Target, a cold-shock domain (CSD) protein from Aspergillus: MPQGVVVFFDPQGYGVISQDSSEQKFPFYGTDIVVGEDEEPSFPHPTTKVQFEVEEQDGQKLAVKIKFIN

Starting antibody Fv, heavy and light variable domains: VH: EVQLVESGGGLVQPGGSLRLSCAASGFFSLFNIIHWVRQAPGKGLEWVAATLASRGITTYADSVKGRFTISADTSKNTAYLQMNSLRAEDTAVYYCARSDILEYLAMEYWGQGTLVTVSS VL: DIQMTQSPSSLSASVGDRVTITCRASQSIYDALAWYQQKPGKAPKLLIYSASTLQSGVPSRFSGSRSGTDFTLTISSLQPEDFATYYCQQSDNGYTFGQGTKVEIK

Folding the sequences together gives this model.
């Protein structure tokens, strides 16, 4: 499962993740952030570490099912 | 090659309304953000409003909240700025600009502007 | 609201000079800063995004840097075509432009 870091996140609910292994960048929506049970929600600041899946919509790739990791 | 063309500017009295259009030469992607940025004569740039065209997520400068509405019709590759309750301080050249989430929201493409004059 | 304090408001320099323009953000904006050039009667043109990334097609004499909340645009060797007004713009929360810096070639 891909891992990366948040590059930026706009308070209006969108941002970019950079994948660790490839440095490939994926846009994401805040609504695709998943908070695990017993986890406190947090703002995805730059450098926040994440685990995510890649989905294709209209021929464009984006990060979905985004989970903050340690 | 992306081209943006604004239209709809003109002379209007205070309290009046105008609708500006920004026609794009290509389709908006999922991640395109359309902005309106204005420049009063002899003054600097002032951001006015933005929309993430694909999802209709909008943001406004405090100076125009409640009076202006940004929207987009992705089927026509066109964004709009509905301006109501116009004031003299709204007099400016209005540019539309396009940014992309992947380009870190930077406004890479700009139109040539349309002049709005609010004068009694 | 995030305020961008741009300085100087104007400057005069000779062809070949190194020119430095600064913007200070009122709070952390990380690297969410862009620089634009605007010539009289024309729309702005993007030069630098993400604080230091040069836009495609922009001459390499332009560079951007960040130190904390202070951002710098540098023109390493000023050319006659660089006569313009330059704006910084933050995009961390909303979209706020600096007041602009007019560069005059003398």
């Amino acid at each position: 499962m891909p891992q990366g870091v948040v590059v930026f996140f706009d308070p209006q609910g969108y941002g970019v993740i950079s994948q660790d292994s490839s440095e490939q960048k994926f846009p994401f929506y805040g609504t695709d952030i998943v908070v695990g049970e017993d986890e406190e929600p947090s703002f995805p600041h730059p450098t926040t570490k994440v685990q995510f899946e890649v989905e294709e919509q209209d021929g464009q790739k984006l990060a979905v099912k985004i989970k903050f990791i340690n | 090659e992306v081209q943006l063309v604004e239209s709809g500017g003109g002379l209007v009295q205070p309290g009046g309304s105008l609708r500006l259009s920004c026609a794009a030469s290509g389709f908006f992607s999922l991640f395109n953000i359309i902005h309106w940025v204005r420049q009063a004569p002899g003054k600097g740039l002032e951001w006015v409003a933005a929309t993430l065209a694909s999802r209709g997520i909008t943001t406004y400068a405090d100076s125009v909240k409640g009076r202006f509405t940004i929207s987009a019709d992705t089927s026509k590759n066109t964004a709009y700025l509905q301006m109501n309750s116009l004031r003299a301080e709204d007099t400016a050249v209005y540019y539309c600009a396009r940014s992309d989430i992947l380009e870190y929201l930077a406004m890479e493409y700009w139109g040539q502007g349309t002049l709005v004059t609010v004068s009694s | 609201d995030i305020q961008m304090t741009q300085s100087p408001s104007s400057l005069s320099a000779s062809v070949g000079d190194r020119v430095t323009i600064t913007c200070r953000a009122s709070q952390s904006i990380y690297d969410a800063l862009a620089w634009y050039q605007q010539k009289p009667g024309k729309a702005p043109k993007l030069l630098i995004y993400s604080a230091s990334t040069l836009q495609s097609g922009v001459p390499s004499r332009f560079s951007g840097s960040r130190s904390g909340t202070d951002f710098t645009l540098t023109i390493s060797s000023l050319q006659p075509e660089d006569f313009a007004t330059y704006y910084c713009q933050q995009s961390d929360n909303g979209y706020t432009f600096g007041q602009g810096t007019k560069v005059e070639i003398k």

The site is a face of strands carrying the target's Phe8, Tyr14, Val16, Pro27, Tyr29 and Leu62, along with loop residues such as Pro11, Gln12, His45 and Asp58. All three heavy-chain CDRs meet it, joined by light-chain CDR-L1 and CDR-L3. Numbering runs sequentially along each chain, so it may differ from standard antibody schemes.

Every structure and binding outcome here is a computer prediction, not a measurement. Each step modifies the reference, meaning the best design so far, and is compared with it.

Step 1 makes heavy-chain Phe31Pro/Ile101Tyr, and this form is predicted to perform far worse than the reference. In the reference, Phe31 of CDR-H1 lies against the target's Pro27, Tyr29, Gln60 and Leu62, while Ile101 of CDR-H3 covers Tyr14, Gly15 and Pro27. The variant cannot be placed reliably, so we have no new contacts to read. Proline removes an aromatic ring and constrains the backbone, and tyrosine adds bulk; either could be responsible.

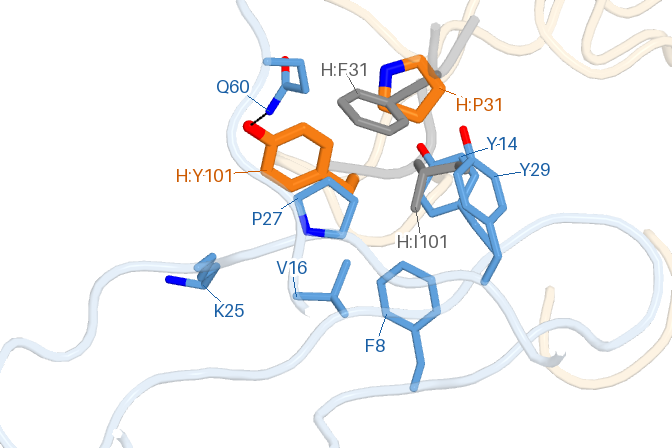
Heavy-chain Phe31Pro/Ile101Tyr near the target's Tyr14, Pro27 and Tyr29, with old side chains gray, new ones orange and target residues blue. In every panel, a dashed line is a polar contact in that particular model; the text goes by what most predictions agree on, which may be fewer bonds.

Step 2 makes heavy-chain Phe31Trp/Arg55Trp, and the modelled hold on the target is much weaker. Arg55, in CDR-H2, shares the target's Tyr29 with Phe31. Two large, rigid indoles might crowd that ring, but with no trustworthy pose this remains a guess.

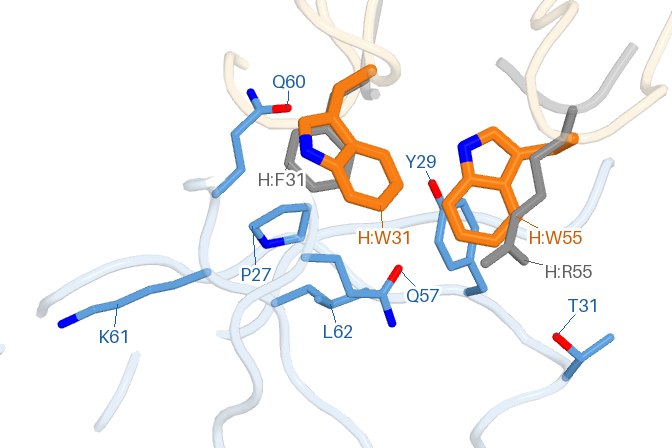
Heavy-chain Phe31Trp/Arg55Trp, laid onto the earlier design's pose, with the target's Pro27, Tyr29 and Leu62.

Step 3 makes heavy-chain Phe31Trp/Thr59Ile, which computationally binds far less favorably than the reference. Thr59 of CDR-H2 hydrogen-bonds to the target's Gln12, and isoleucine lacks the hydroxyl to do so. Again no dependable pose emerges. Trp31 is common to this step and the previous one, which makes it a suspect without isolating it.

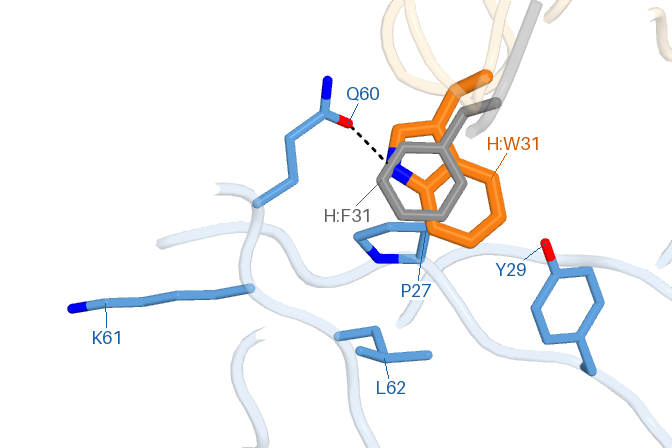
Heavy-chain Phe31Trp beside the target's Pro27, Tyr29, Gln60 and Leu62.

Step 4 makes light-chain Asn93Asp, a change predicted to preserve affinity. This CDR-L3 residue rests on the target's Pro11 before and after. The two side chains have nearly the same shape, and proline offers the new charge no partner. The starting design remains the reference.

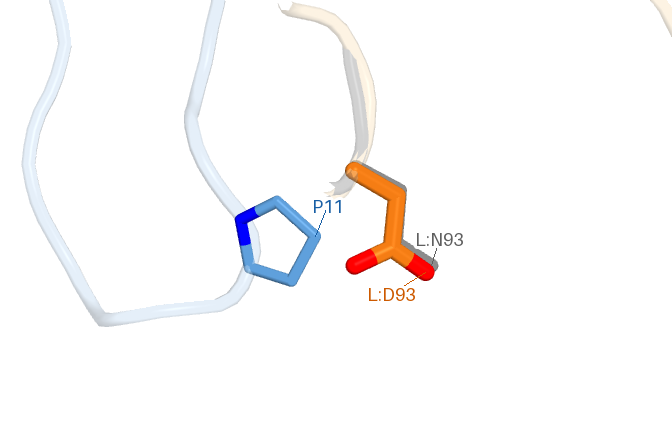
Light-chain Asn93Asp next to the target's Pro11.

Step 5 combines heavy-chain Asn32Asp with light-chain Asp92His, and the modelled complex seems more tightly bound. Heavy-chain position 32 has no steady contact in either form. Light-chain Asp92 grazes the target's Asp10 and Pro11, and His92 grazes only Pro11. Elsewhere in the heavy chain, Phe31 trades the target's Gln60 for Phe28, Ile101 gains Phe8 and Val16, and Leu102 leaves Lys25 and Pro27.

Removing an acid near the target's Asp10 may relieve repulsion, or the loops may settle differently. The direct contacts explain little, and neither change can be credited alone. Both are carried into the new reference.

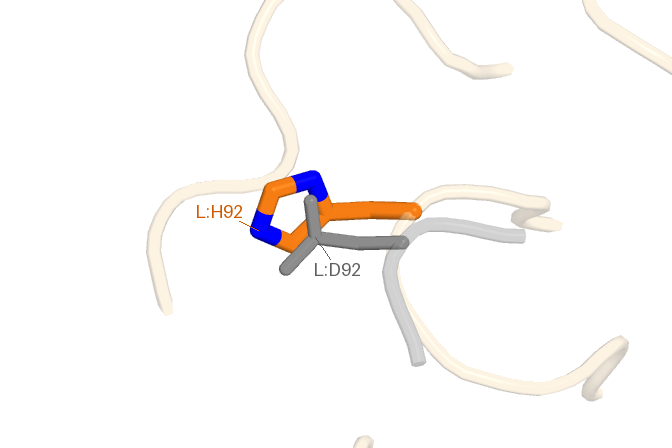
Light-chain Asp92His, with no target residue close enough to be drawn.

Step 6 makes heavy-chain Ile101Phe/Tyr104Glu, a form predicted to perform worse than the reference. Phe101 touches the same target residues as isoleucine, so the ring reaches nothing new. Glu104, also in CDR-H3, gives up the tyrosine's contact with the target's Phe8. Meanwhile heavy-chain Leu30 loses Gln57 and its backbone hydrogen bonds to Tyr29 and Gln60, despite some new packing elsewhere. A bulkier residue at 101 may shift the binder, but the two effects cannot be separated.

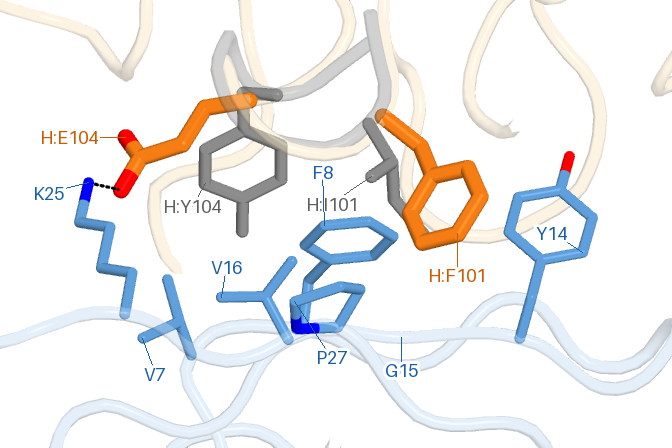
Heavy-chain Ile101Phe/Tyr104Glu with the target's Phe8, Tyr14, Val16 and Pro27.

Step 7 makes light-chain Ser91Thr, and the computed hold on the target is essentially unchanged. Neither residue at this CDR-L3 position makes a steady contact, so the extra methyl group presumably has nothing to act on. The change is not kept.

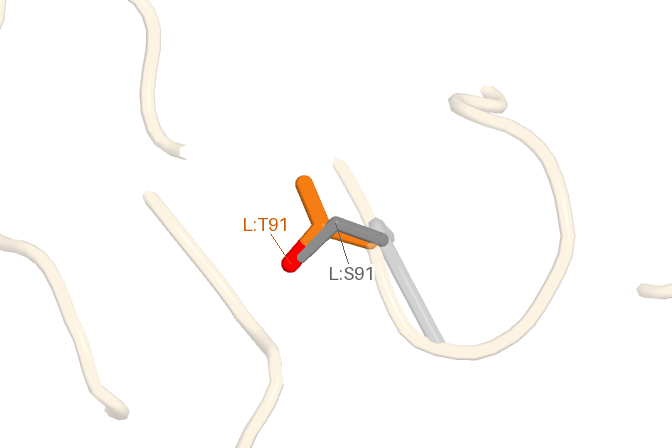
Light-chain Ser91Thr, with no target residue near enough to show.

Step 8 returns to light-chain Asn93Asp, now beside His92, and it computationally binds comparably to the reference. Both amide and acid only brush the target's Pro11. The position appears indifferent to this charge in either background, and Asn93 stays.

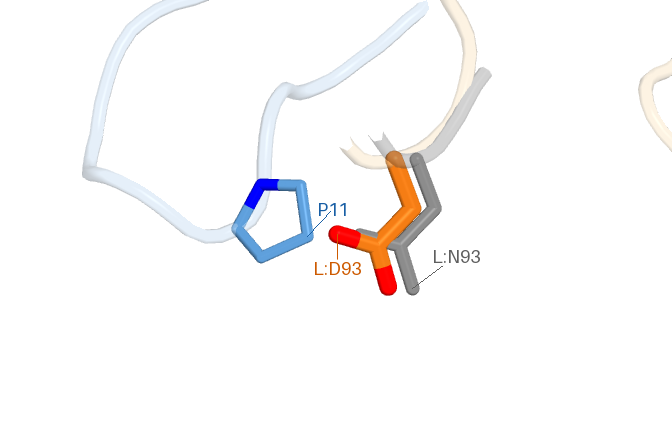
Light-chain Asn93Asp and the target's Pro11.

Step 9 combines heavy-chain Leu52Val with light-chain Tyr95Phe, a pair predicted to lower affinity. Leu52 of CDR-H2 spans the target's Tyr14 and Tyr29, whereas the shorter valine reaches only Tyr14. Tyr95 of CDR-L3 lightly touches Asp10 and Tyr14; phenylalanine, lacking the hydroxyl, loses Asp10. Each change trims something that reaches the target, and a new contact between heavy-chain Leu30 and the target's Leu62 apparently does not compensate.

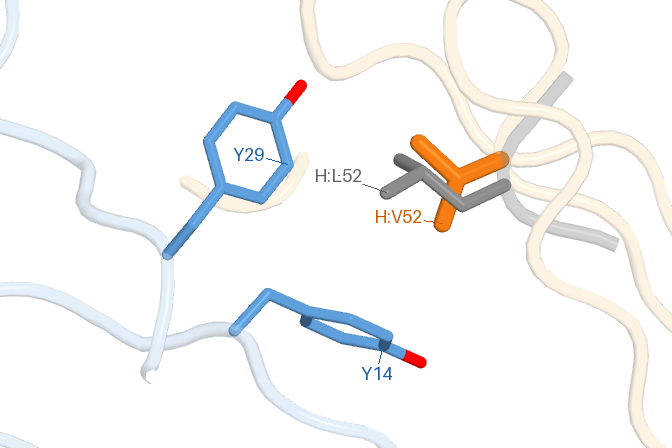
Heavy-chain Leu52Val with the target's Tyr14 and Tyr29.

Step 10 makes heavy-chain Phe31Tyr/Leu105Val, and the modelled complex seems far more loosely bound. Tyr31 keeps the target's Pro27, touches Gln60 and hydrogen-bonds to the backbone of Lys61, but leaves Phe28, Tyr29 and Leu62. Val105, in CDR-H3, keeps Phe8 and loses Tyr14. One reading is that satisfying the new hydroxyl draws the ring off its hydrophobic patch, though valine may share the cost. Notice that a new hydrogen bond need not repay lost packing.

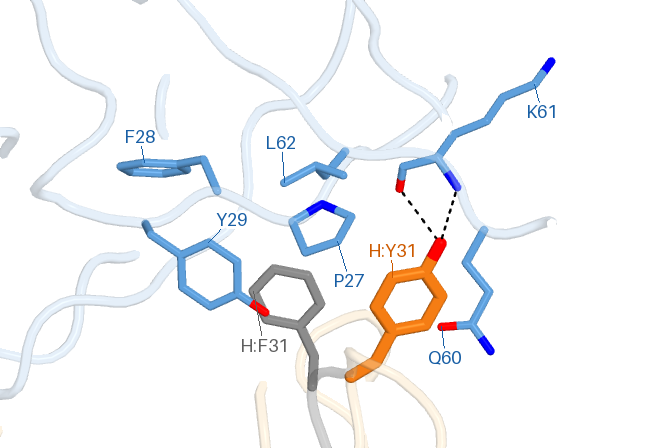
Heavy-chain Phe31Tyr among the target's Pro27, Phe28, Tyr29, Lys61 and Leu62.

Step 11 makes heavy-chain Leu102Trp/Tyr104Trp, and this form is predicted to perform far worse than the reference. Leu102 touches the target's Val16, and Trp102 adds Lys25, Phe26 and Pro27. Trp104 adds Val7 to the existing Phe8 contact. Heavy-chain Leu30 loses its backbone hydrogen bond to Gln60, but overall the contacts do not explain so large a drop. Two indoles may strain CDR-H3; touching more of the target does not guarantee a better fit.

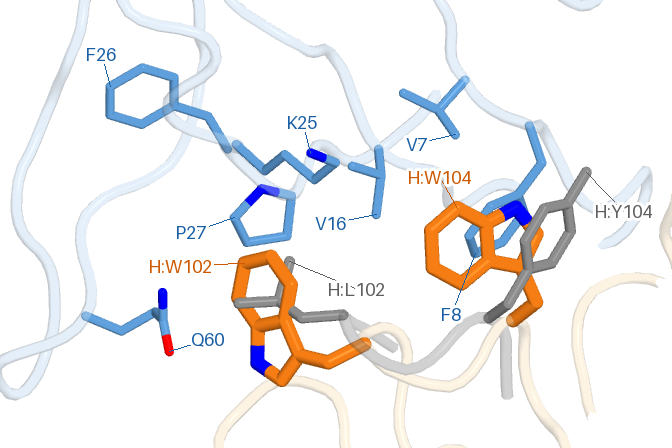
Heavy-chain Leu102Trp/Tyr104Trp with the target's Val7, Phe8, Val16, Lys25 and Pro27.

Step 12 makes heavy-chain Phe31Gly/Glu103Leu, and the predicted hold on the target is much weaker. The variant has no reliable pose. Glu103 of CDR-H3 has no steady contact to lose, whereas glycine removes the whole ring that covers the target's Pro27, Phe28, Tyr29 and Leu62. That makes position 31 the likelier cause, although Leu103 could also disturb its loop.

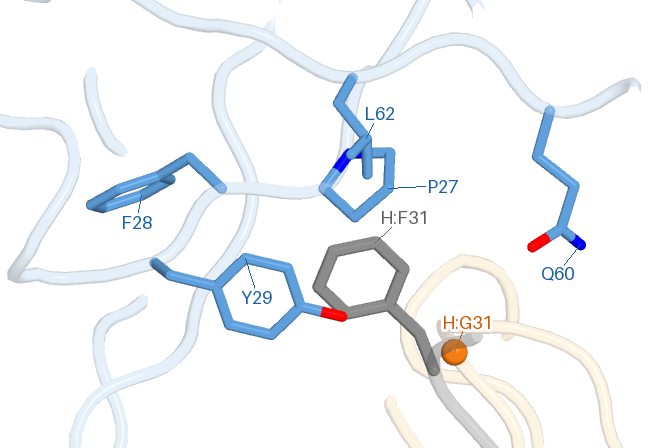
Heavy-chain Phe31Gly with the target's Pro27, Phe28, Tyr29 and Leu62.

Step 13 makes heavy-chain Leu105Ala, which computationally binds more favorably than the reference. Alanine keeps the target's Phe8 and releases Tyr14, which heavy-chain Ile57 now touches. Leu102 regains Lys25 and Pro27, while Ile101 loses Pro27 and Leu30 loses its backbone hydrogen bonds to Tyr29 and Gln60.

Here a single change earns the credit, perhaps because a small side chain lets the loops reseat. Valine also shortens this position in step 10, but it is branched and comes with Tyr31, so it is no clean test of size. Ala105 joins the reference.

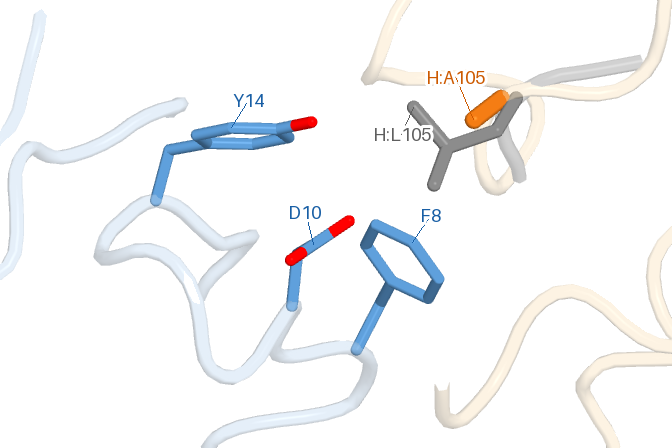
Heavy-chain Leu105Ala near the target's Phe8, Asp10 and Tyr14.

Step 14 makes heavy-chain Ser29Leu/Leu30Arg, a CDR-H1 pair predicted to lower affinity. Ser29 skims the target's Gln60, and Leu29 has no steady contact. Leu30 rests on Gln57 and Asp58; Arg30 lies against Tyr29 and Gln57, hydrogen-bonds to Gln57 and forms a salt bridge with Asp58. These attractive contacts do not account for the result. A salt bridge at an interface edge may barely repay the water it displaces, or Leu29 may unsettle the loop.

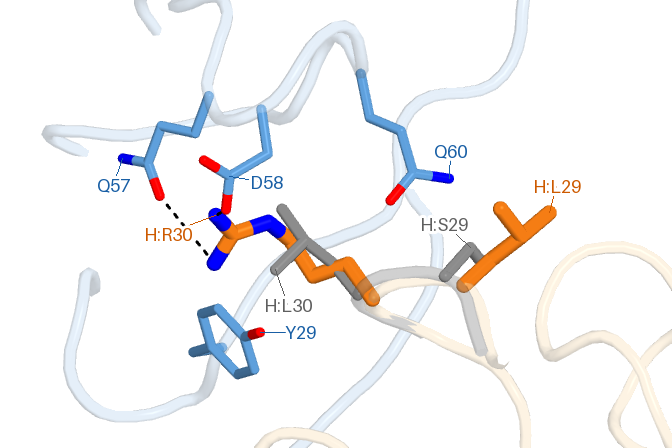
Heavy-chain Ser29Leu/Leu30Arg with the target's Tyr29, Gln57, Asp58 and Gln60.

Step 15 combines heavy-chain Tyr104Glu with light-chain Ala32Asn, and the modelled complex seems more tightly bound. In the reference, Tyr104 lies on the target's Val7 and Phe8 and hydrogen-bonds to the Val7 backbone. Glu104 keeps only Phe8. Asn32, in CDR-L1, gives up alanine's contact with Phe8 and takes over the hydrogen bond to Val7. Heavy-chain Ile101 also regains Pro27, while light-chain Asn93 slips off Pro11.

The backbone bond thus passes from one chain to the other. Recall that Glu104 is part of a worse design in step 6, with Phe101 and without Asn32 or Ala105, so its value may depend on its neighbours. The pair is carried forward together.

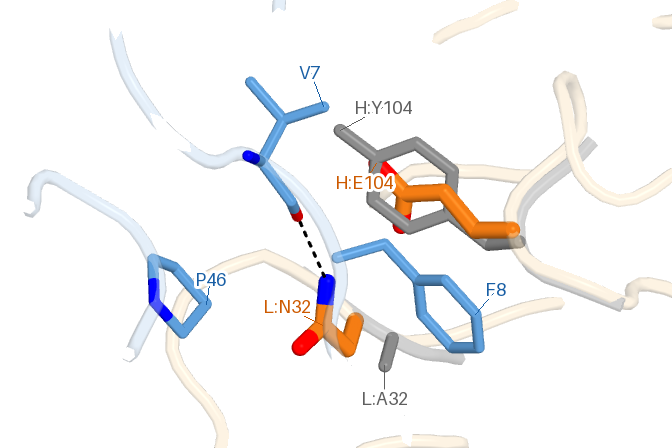
Heavy-chain Tyr104Glu and light-chain Ala32Asn with the target's Val7, Phe8 and Pro46.

Step 16 makes light-chain Ser91Thr/Asn93Asp, a form predicted to perform on a par with the reference. Position 91 just reaches the target's Phe8 either way, and Asp93 sits somewhat more firmly on Pro11. These conservative changes appear as neutral together as apart, and neither is kept.

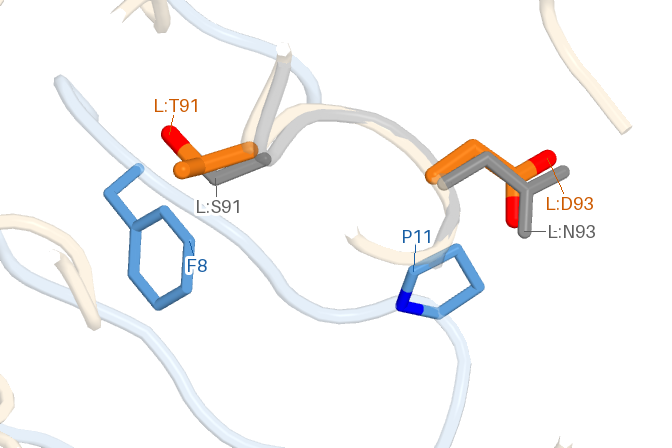
Light-chain Ser91Thr/Asn93Asp with the target's Phe8 and Pro11.

The best design overall is the one from step 15, carrying heavy-chain Asn32Asp/Tyr104Glu/Leu105Ala and light-chain Ala32Asn/Asp92His. It is predicted to bind far better than the start, with a confidently modelled interface.

Final design: VH: EVQLVESGGGLVQPGGSLRLSCAASGFFSLFDIIHWVRQAPGKGLEWVAATLASRGITTYADSVKGRFTISADTSKNTAYLQMNSLRAEDTAVYYCARSDILEEAAMEYWGQGTLVTVSS VL: DIQMTQSPSSLSASVGDRVTITCRASQSIYDNLAWYQQKPGKAPKLLIYSASTLQSGVPSRFSGSRSGTDFTLTISSLQPEDFATYYCQQSHNGYTFGQGTKVEIK

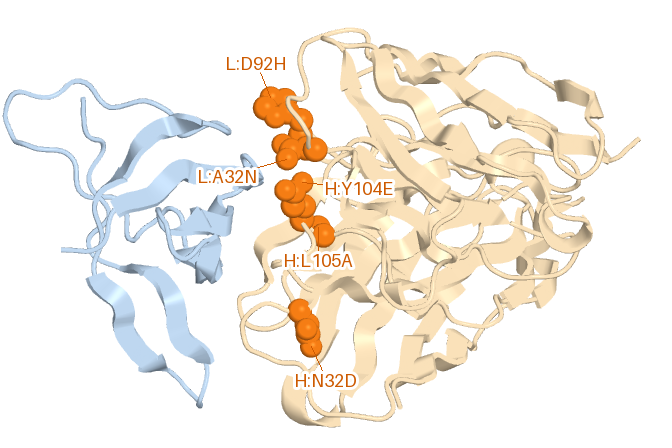
The whole final complex, with the target pale blue, the binder pale orange and side chains that differ from the start as orange spheres.

What does this target want? The predictions favor close-fitting hydrophobic side chains over its strands. Heavy-chain Phe31 covers the target's Pro27, Phe28, Tyr29 and Leu62, and every design replacing it fares far worse, though always with a second change. Heavy-chain Ile101 spans the target's Phe8, Tyr14, Val16 and Pro27, with Leu102 beside it, and Leu52 bridges Tyr14 and Tyr29. Heavy-chain position 105, against the target's Phe8, does better with alanine than leucine.

Around this core, the predictions favor designs with well-placed polar groups: light-chain Asn32 bonding to the target's Val7 backbone, in company with heavy-chain Glu104, and the light-chain Tyr95 hydroxyl reaching Asp10 and Tyr14. Light-chain His92 and heavy-chain Asp32 are supported only as a pair, while light-chain positions 91 and 93 tolerate the conservative changes tried. The things to avoid, judging from paired changes, are larger aromatics at heavy-chain 31, 101 and 102, a shorter side chain at heavy-chain 52, and trading established packing for a new hydrogen bond.